The starting design is a 77-residue, three-helix minibinder against a PemK/MazF family toxin from a type II toxin-antitoxin system in Pseudomonadota. All structures and outcomes here are model predictions, so experiments could tell a different story.

Target: MKRGEVYRYNYLWGHEAERGEESGRKIRRVCLMMEVNGWLYLFPISSRVPRPAEPGTERIYEIIPETERRRVGLGADKTSHLVLDDYNRVRPDELYDFESTTPVGTFSSRFLEKVARRFLEAMRERRPIAGLSRR

Starting binder: MSEESEEEREYYLRELRRLSELLRENGDPDDPEVRRIATILELYYQLFAEARSDEEMEELADDFEDYYRRNLEPLFQ

Co-folded model of the target and the binder:
């Protein structure tokens, strides 16, 4: 598994977990953005504009350019977002929620750099981020 | 990219790994603040590793040094 690879994964959102849900409602594309201390960080891809968790706040995301959507098997005619304020993290030996460990595609290094900078600023600014450890 | 910028990249990659290891060895892995700092250090590592120009290296170095001075120096010094 390498940084920038996109997988089909049973993603569990922070707000779903807060309500007591223990598995995601569907398989969705996620981007493996980084590995930190043995944890793989998976960020969800969504076609809808994410709603804010709190009124008056804004979600943190990057719109995925058409050229990047083609790299990961997303429709050219639909807007897609890489969400950066919600993630699941997994151990490399506990990949239970992956539909397959074969990536569906890989984002370019240029797009990954843009995303990394956006996430770094959010982390430095202590923006609200829902991080969830999965097994 | 200049030889000087390549030497600067090597310095920061080595330093970022050193800081990440110190945090892992001494920090509580379940502390949200420790996790946040570990994530920030890894993001900087990736950005330094992928920098493509002297200007990008200079900007990253200035940015990281400011972050380090304000947030990490009291913890490690």
């Amino acid at each position: 598994m390498k940084r920038g690879e996109v997988y089909r994964y049973n993603y569990l959102w922070g707000h779903e977990a807060e309500r007591g849900e223990e598995s995601g409602r569907k398989i969705r594309r996620v981007c493996l953005m980084m590995e930190v201390n043995g944890w793989l960080y998976l960020f969800p891809i969504s076609s809808r504009v994410p709603r804010p968790a709190e009124p008056g706040t804004e979600r943190i995301y990057e719109i995925i350019p058409e050229t990047e959507r083609r790299r990961v098997g997303l429709g050219a005619d639909k807007t897609s977002h890489l969400v950066l304020d919600d993630y699941n993290r997994v151990r490399p030996d506990e990949l239970y929620d992956f539909e397959s460990t074969t990536p569906v595609g890989t984002f370019s290094s240029r797009f990954l750099e843009k995303v990394a900078r956006r996430f770094l600023e959010a982390m430095r600014e202590r923006r609200p981020i829902a991080g969830l450890s999965r097994r | 990219m200049s030889e000087e910028s390549e030497e600067e990249r090597e310095y920061y990659l080595r330093e970022l790994r050193r800081l990440s290891e110190l945090l892992r060895e001494n920090g509580d892995p379940d502390d949200p603040e420790v996790r946040r700092i570990a994530t920030i250090l890894e993001l900087y590592y990736q950005l330094f590793a992928e920098a493509r120009s002297d200007e990008e290296m200079e900007e990253l170095a200035d940015d990281f040094e400011d972050y380090y001075r304000r947030n990490l120096e009291p913890l490690f010094q």

The binder's second helix lies across a hydrophobic patch, with T39, I40 and L43 covering the target's strand residue M34 and helical residues A116, F119, L120 and M123. Around the rim, binder E33, R52, E56 and D63 form salt bridges with target R126, E113, R117 and R124, respectively. Each variant is made from, and compared with, the parent sequence, meaning the best design so far.

## Variant 1: L43F

Binder L43 sits midway along helix 2, against target M34, A116, F119 and L120. The model suggests that L43F leaves affinity far lower than before. The ring reaches target V36, Y41 and M123 but loses A116, and binder R35 and R36 give up some packing. The extra bulk probably shifts how the helix sits. Leucine stays.

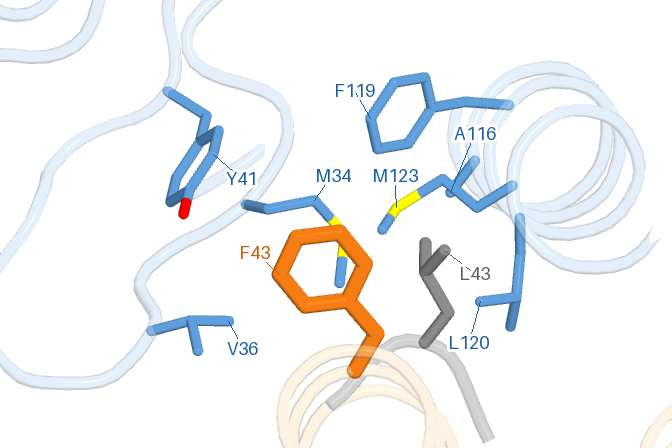
L43F, with the old side chain in gray, the new one in orange, and target residues including M34, A116 and F119 in blue. Dashes in these pictures mark polar contacts in a single prediction; the discussion ignores those that don't recur across predictions.

## Variant 2: E33I, R36Q, Y44H, E56Y

Binder E33 and E56 pair with target R126 and R117, while binder R36 hydrogen-bonds to the backbone of target M123, and Y44 to target R124. Together, these changes likely disfavor complex formation strongly and are dropped. No reliable pose emerges. Losing several polar anchors may be responsible, but no single change can be blamed.

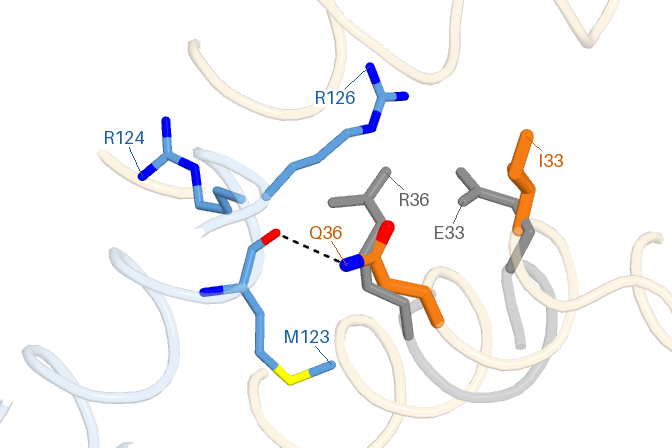
R36Q and E33I beside target M123, R124 and R126.

## Variant 3: L43Y

Tyrosine replaces the leucine nestled among target M34, A116, F119 and L120. The predicted verdict is strongly destabilizing for binding, so L43 remains. The model cannot place this binder with confidence. Since phenylalanine also fares badly, ring size is a likelier shared problem than tyrosine's hydroxyl.

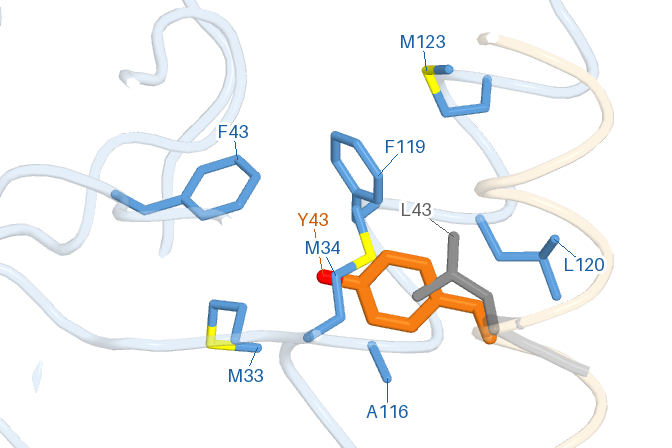
L43Y among target residues including M34, A116, F119 and L120.

## Variant 4: E42Q, L47Q, R52E, D63L

Binder E42 rests on target M34 and V36, and L47 on target R117. Binder R52 and D63 pair with target E113 and R124. As a result of these changes, much of the predicted affinity is lost, and the parent sequence stands. The pose is uncertain, though removing salt bridges while making position 47 polar could plausibly loosen the interface.

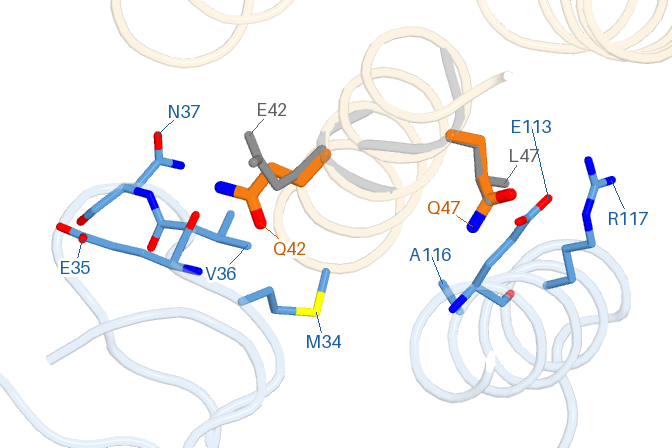
L47Q and E42Q laid onto the parent's pose, near target M34, V36 and R117.

## Variant 5: R35F, R36D, I40K, E42Q

Along helix 2, R35 touches target R89, R36 grips target M123, I40 meets target L120, M123 and R124, and E42 lies on target M34 and V36. For this variant, computed affinity declines steeply, and nothing is kept. There is no dependable pose to inspect. Placing lysine's charge on a hydrophobic patch is one suspect among several.

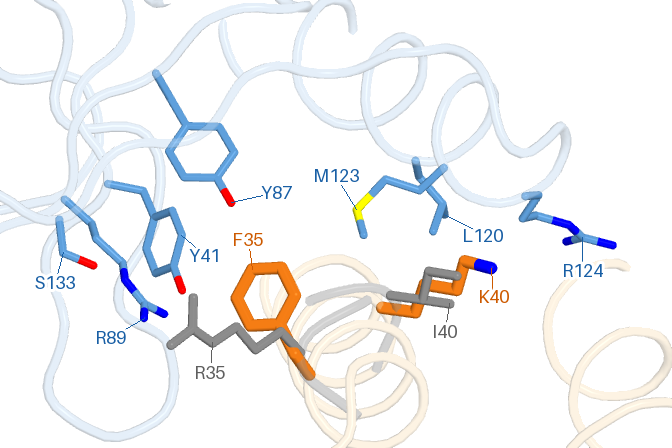
I40K and R35F with target residues including R89, L120, M123 and R124.

## Variant 6: L60D

L60, on binder helix 3, only grazes target R117. The model suggests that L60D leaves affinity about where it was. Aspartate forms a salt bridge with that arginine, but the cost of taking both charges partly out of water may cancel the gain. The parent keeps L60.

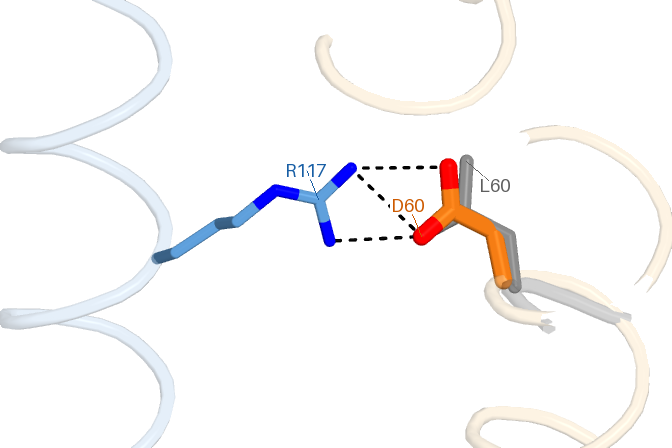
L60D next to target R117.

## Variant 7: I40K, Q46H, E50Q, R52E

Binder I40 sits against target L120, M123 and R124. Further along, Q46 touches target R3, E50 brushes target R3 and S109, and R52 pairs with target E113. This combination likely disfavors complex formation by a wide margin and is discarded. The model finds no convincing arrangement. I40K is shared with variant 5, which raises suspicion without isolating its effect.

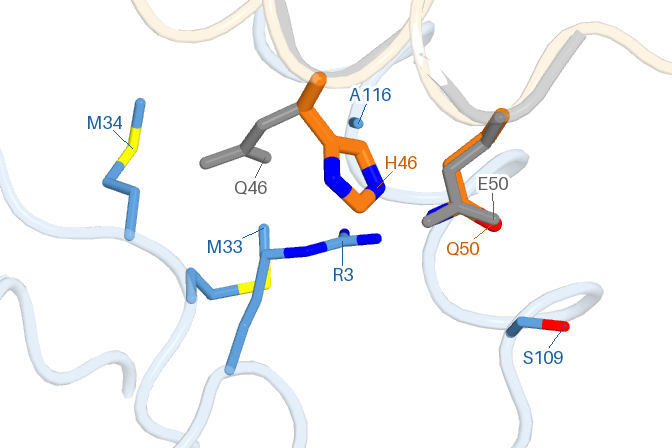
Q46H and E50Q superimposed on the parent's pose, near target R3, M34 and S109.

## Variant 8: E33R, L47F, E50L, D63S

Binder E33 and D63 pair with target R126 and R124, L47 leans on target R117, and E50 skims target R3 and S109. The set is predicted to be heavily destabilizing for binding and is not adopted.

F47 reaches target A116, R117 and L120, L50 grazes target E113, and S63 hydrogen-bonds to target R124, but R33 finds no lasting partner. Binder R36, L43 and R52 also lose contacts, suggesting that the disturbance spreads along the interface.

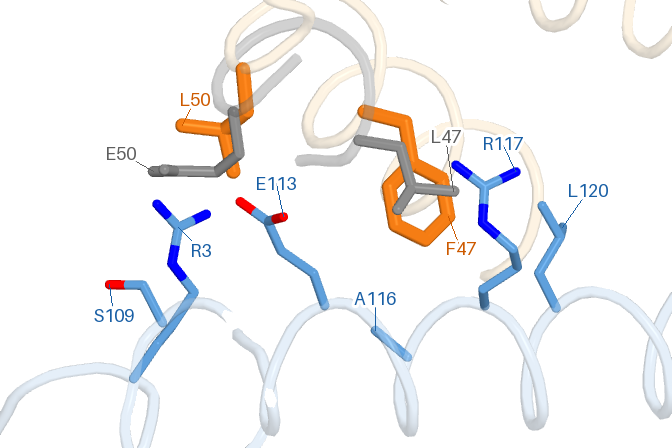
L47F and E50L with target residues including E113, A116, R117 and L120.

## Variant 9: Q46I

Q46, on binder helix 2, lies against target R3. As a result of Q46I, predicted affinity is gained. Isoleucine keeps that contact and also reaches target M34, probably extending the hydrophobic surface where a polar amide offered less. This variant becomes the parent sequence.

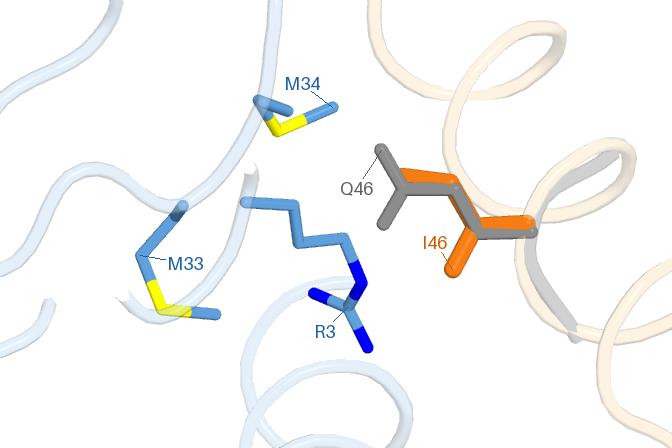
Q46I beside target R3, M33 and M34.

## Variant 10: R52E

In this parent, binder loop residue R52 hydrogen-bonds to target S109. For the R52E variant, modelled affinity holds roughly steady. Glutamate scarcely reaches the serine, while binder E56 picks up a salt bridge with target R117, perhaps compensating. R52 is retained.

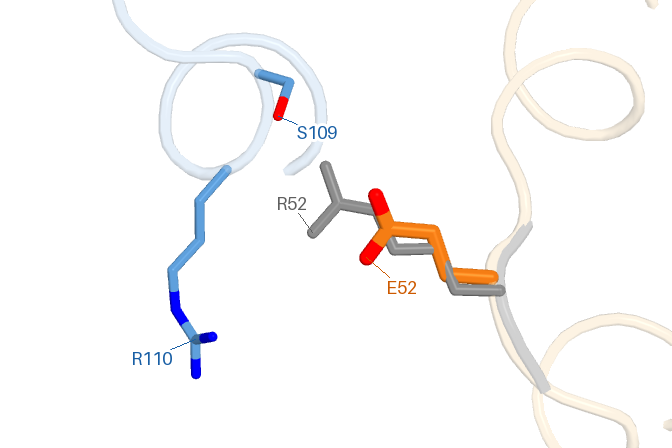
R52E near target S109 and R110.

## Variant 11: R36K, A38E, E42I, R70H

Binder R36 hydrogen-bonds to the backbone of target M123 and R124. A38 grazes target V36 and N37, E42 rests on target M34 and V36, and R70 has no stable target contact. The model suggests that these changes leave affinity much lower, so the parent stands.

K36 still touches target M123 but lacks the hydrogen bonds, and binder I40 slips off target R124. The other changed positions keep similar contacts. Losing arginine's guanidinium group is thus a plausible cause, though it is not tested alone.

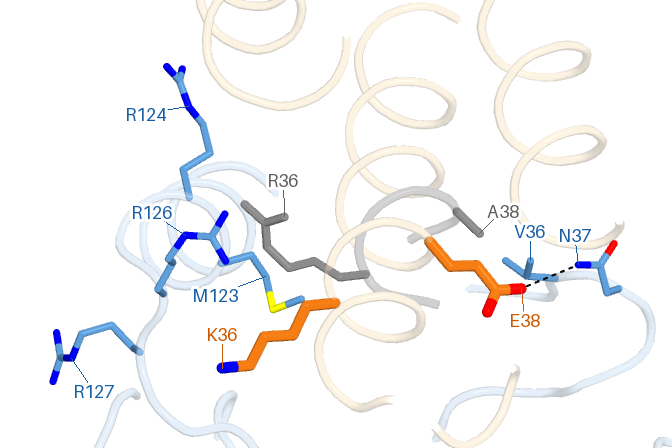
R36K and A38E with target residues including V36, N37, M123 and R124.

## Variant 12: T39I, E42K, A49E, E50L

On helix 2, T39 meets target M34, F119 and M123, and E42 meets target M34 and V36. A49 has no regular partner, while E50 now pairs with target R3. These changes likely favor complex formation, and all enter the parent sequence.

I39 adds target Y41 to its contacts, and K42 packs as glutamate did. E49 takes over the salt bridge with target R3, while L50 settles on target S109, L112 and E113. Binder L47 also gains target E113 and A116. Broader nonpolar packing with the charge pair preserved may explain the gain, but the credit belongs to the group.

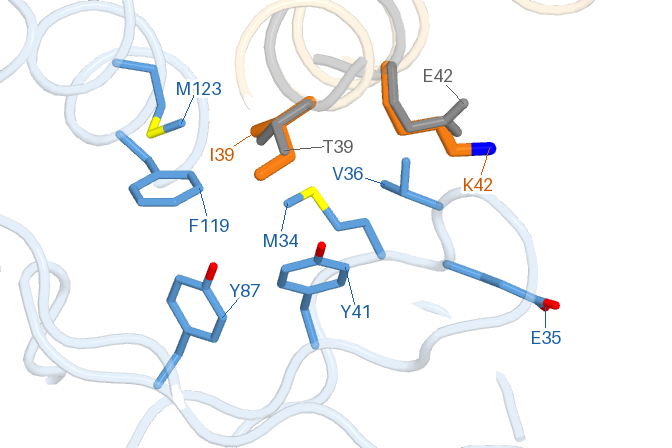
T39I and E42K with target residues including M34, V36, Y41 and F119.

## Variant 13: D63Y

D63, on binder helix 3, forms a salt bridge with target R124. The computed verdict on D63Y is about neutral for binding. Tyrosine lies against target R117, L120 and R124, with a backbone hydrogen bond to the last, and binder D66 takes over the salt bridge. The two arrangements appear comparable, and D63 stays.

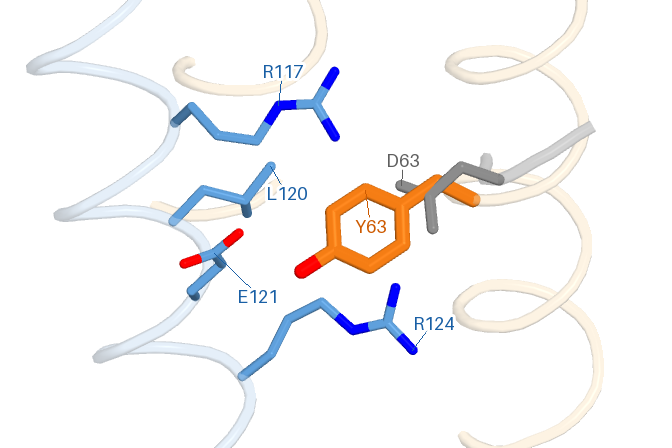
D63Y beside target R117, L120, E121 and R124.

## Variant 14: I39T, I46Q, E49A, L50E

These changes restore starting residues. Binder I39 currently sits in the hydrophobic patch, I46 and E49 engage target R3, and L50 covers target S109, L112 and E113. With the reversions, predicted affinity is lost, so they are not kept.

T39 no longer reaches target Y41, E50 returns to target R3, and binder K42 loses target M34. Reduced packing is the likely cost. Only E42K still separates this variant from the start, so that change alone does not reproduce the parent's advantage.

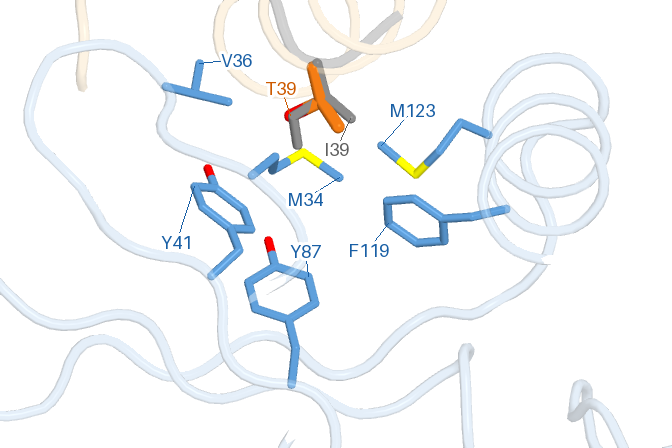
I39T among target residues including M34, Y41, F119 and M123.

## Variant 15: E7A, E25A, R52E, P74H

Binder E7 and E25 on helix 1 and P74 on helix 3 make no lasting target contact. R52 now rests against the similarly charged target R110. For this variant, expected affinity stays about level, and the parent is unchanged. E52 forms a salt bridge with R110, but it may be too exposed to matter much.

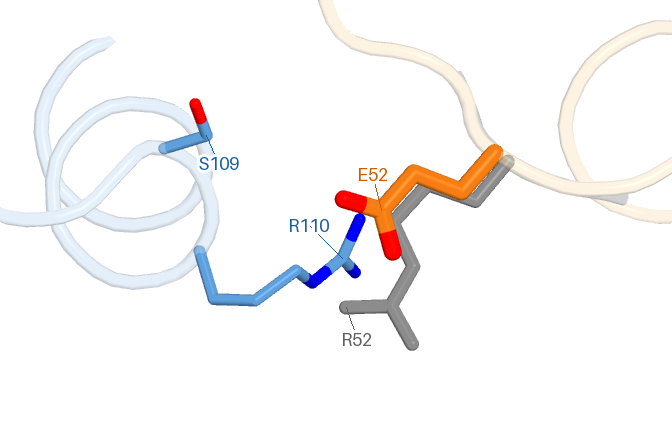
R52E alongside target S109 and R110.

## Variant 16: R52H

Histidine replaces the loop arginine that lies against target R110. The model suggests that R52H leaves affinity essentially unchanged. H52 only brushes target E113, which implies that this parent depends little on the position. The change is not carried forward.

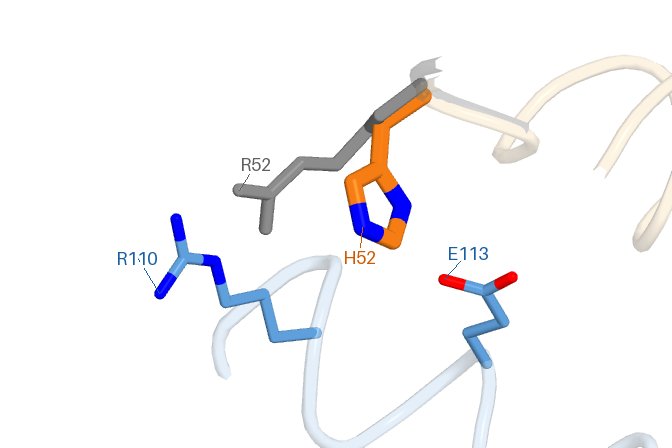
R52H near target R110 and E113.

## Variant 17: E8T, E21A, E59D, P74H

None of these binder residues, on helices 1 and 3, consistently touches the target. The changes likely leave complex formation largely unaffected. The replacements also stay out of the interface, which probably explains the result. The parent sequence stands.

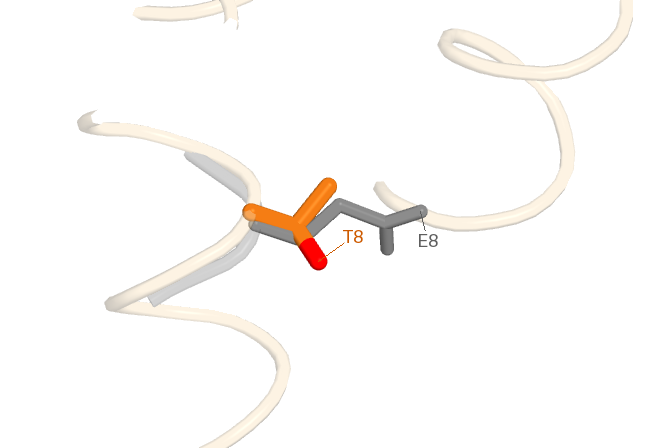
E8T, with no target residue close enough to draw.

## Variant 18: S5A, R35Q, K42Q, R52E

Binder S5 is off the interface, R35 and R52 sit near target R89 and R110, and K42 lies on target M34 and V36. The set is predicted to be roughly neutral for binding and is left aside. Q35 grazes target R89, while A5 and E52 have no firm partner. Q42 preserves the packing, suggesting that the side chain's carbon stem matters more there than its charge.

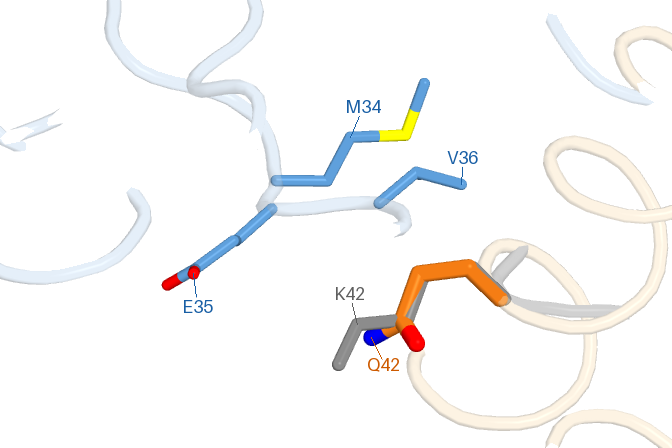
K42Q beside target M34, E35 and V36.

## Variant 19: E56Q

E56, on binder helix 3, sits close to another negative charge, target E113. As a result of E56Q, predicted affinity is neither appreciably gained nor lost. Glutamine hydrogen-bonds to E113, but water may already soften the original repulsion. E56 stays.

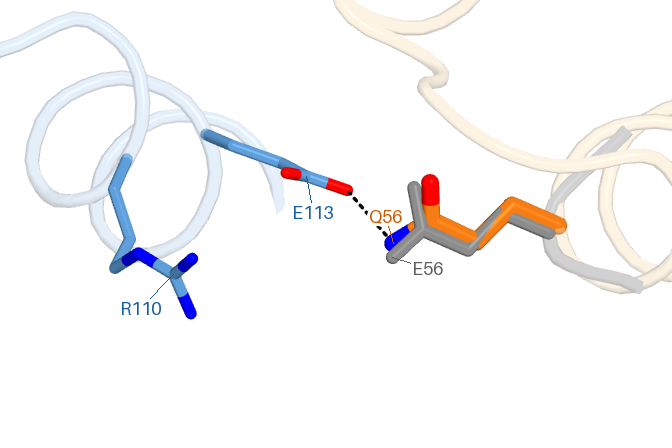
E56Q near target R110 and E113.

## What this target wants

The best design is variant 12, which carries T39I, E42K, Q46I, A49E and E50L. It is predicted to bind far better than the start, and its interface is modelled with confidence.

Final binder: MSEESEEEREYYLRELRRLSELLRENGDPDDPEVRRIAIILKLYYILFELARSDEEMEELADDFEDYYRRNLEPLFQ

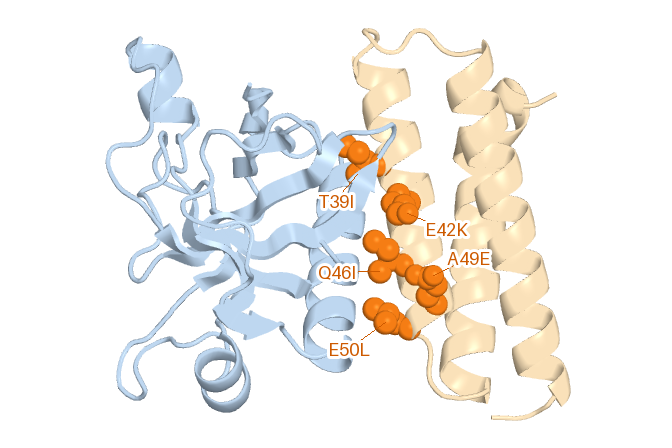
The final complex, with the target in pale blue, the binder in pale orange, and side chains that differ from the start as orange spheres.

The predictions favor a stripe of aliphatic side chains along binder helix 2: I39, I40, L43, I46, L47 and L50. It covers target M34 and the target helix from S109 to R124. Isoleucine at 46 helps on its own, whereas I39 and L50 are supported only as part of a group, and L50 also appears in a much poorer variant. Position 43 prefers leucine to either aromatic residue tried.

Around that stripe, the favored design keeps binder R36 hydrogen-bonded to the target backbone and Y44 to target R124. Its acidic E33, E49 and D63 face target R126, R3 and R124, although tyrosine serves about equally well at 63. Binder positions 52 and 56 and the tested sites off the interface tolerate change, and extra polar contacts at the rim bring no clear predicted gain.

The predictions argue most directly against aromatic bulk at 43. With less certainty, since the evidence comes from combined changes, they also discourage lysine at 40, replacing R36, and removing several salt bridges at once.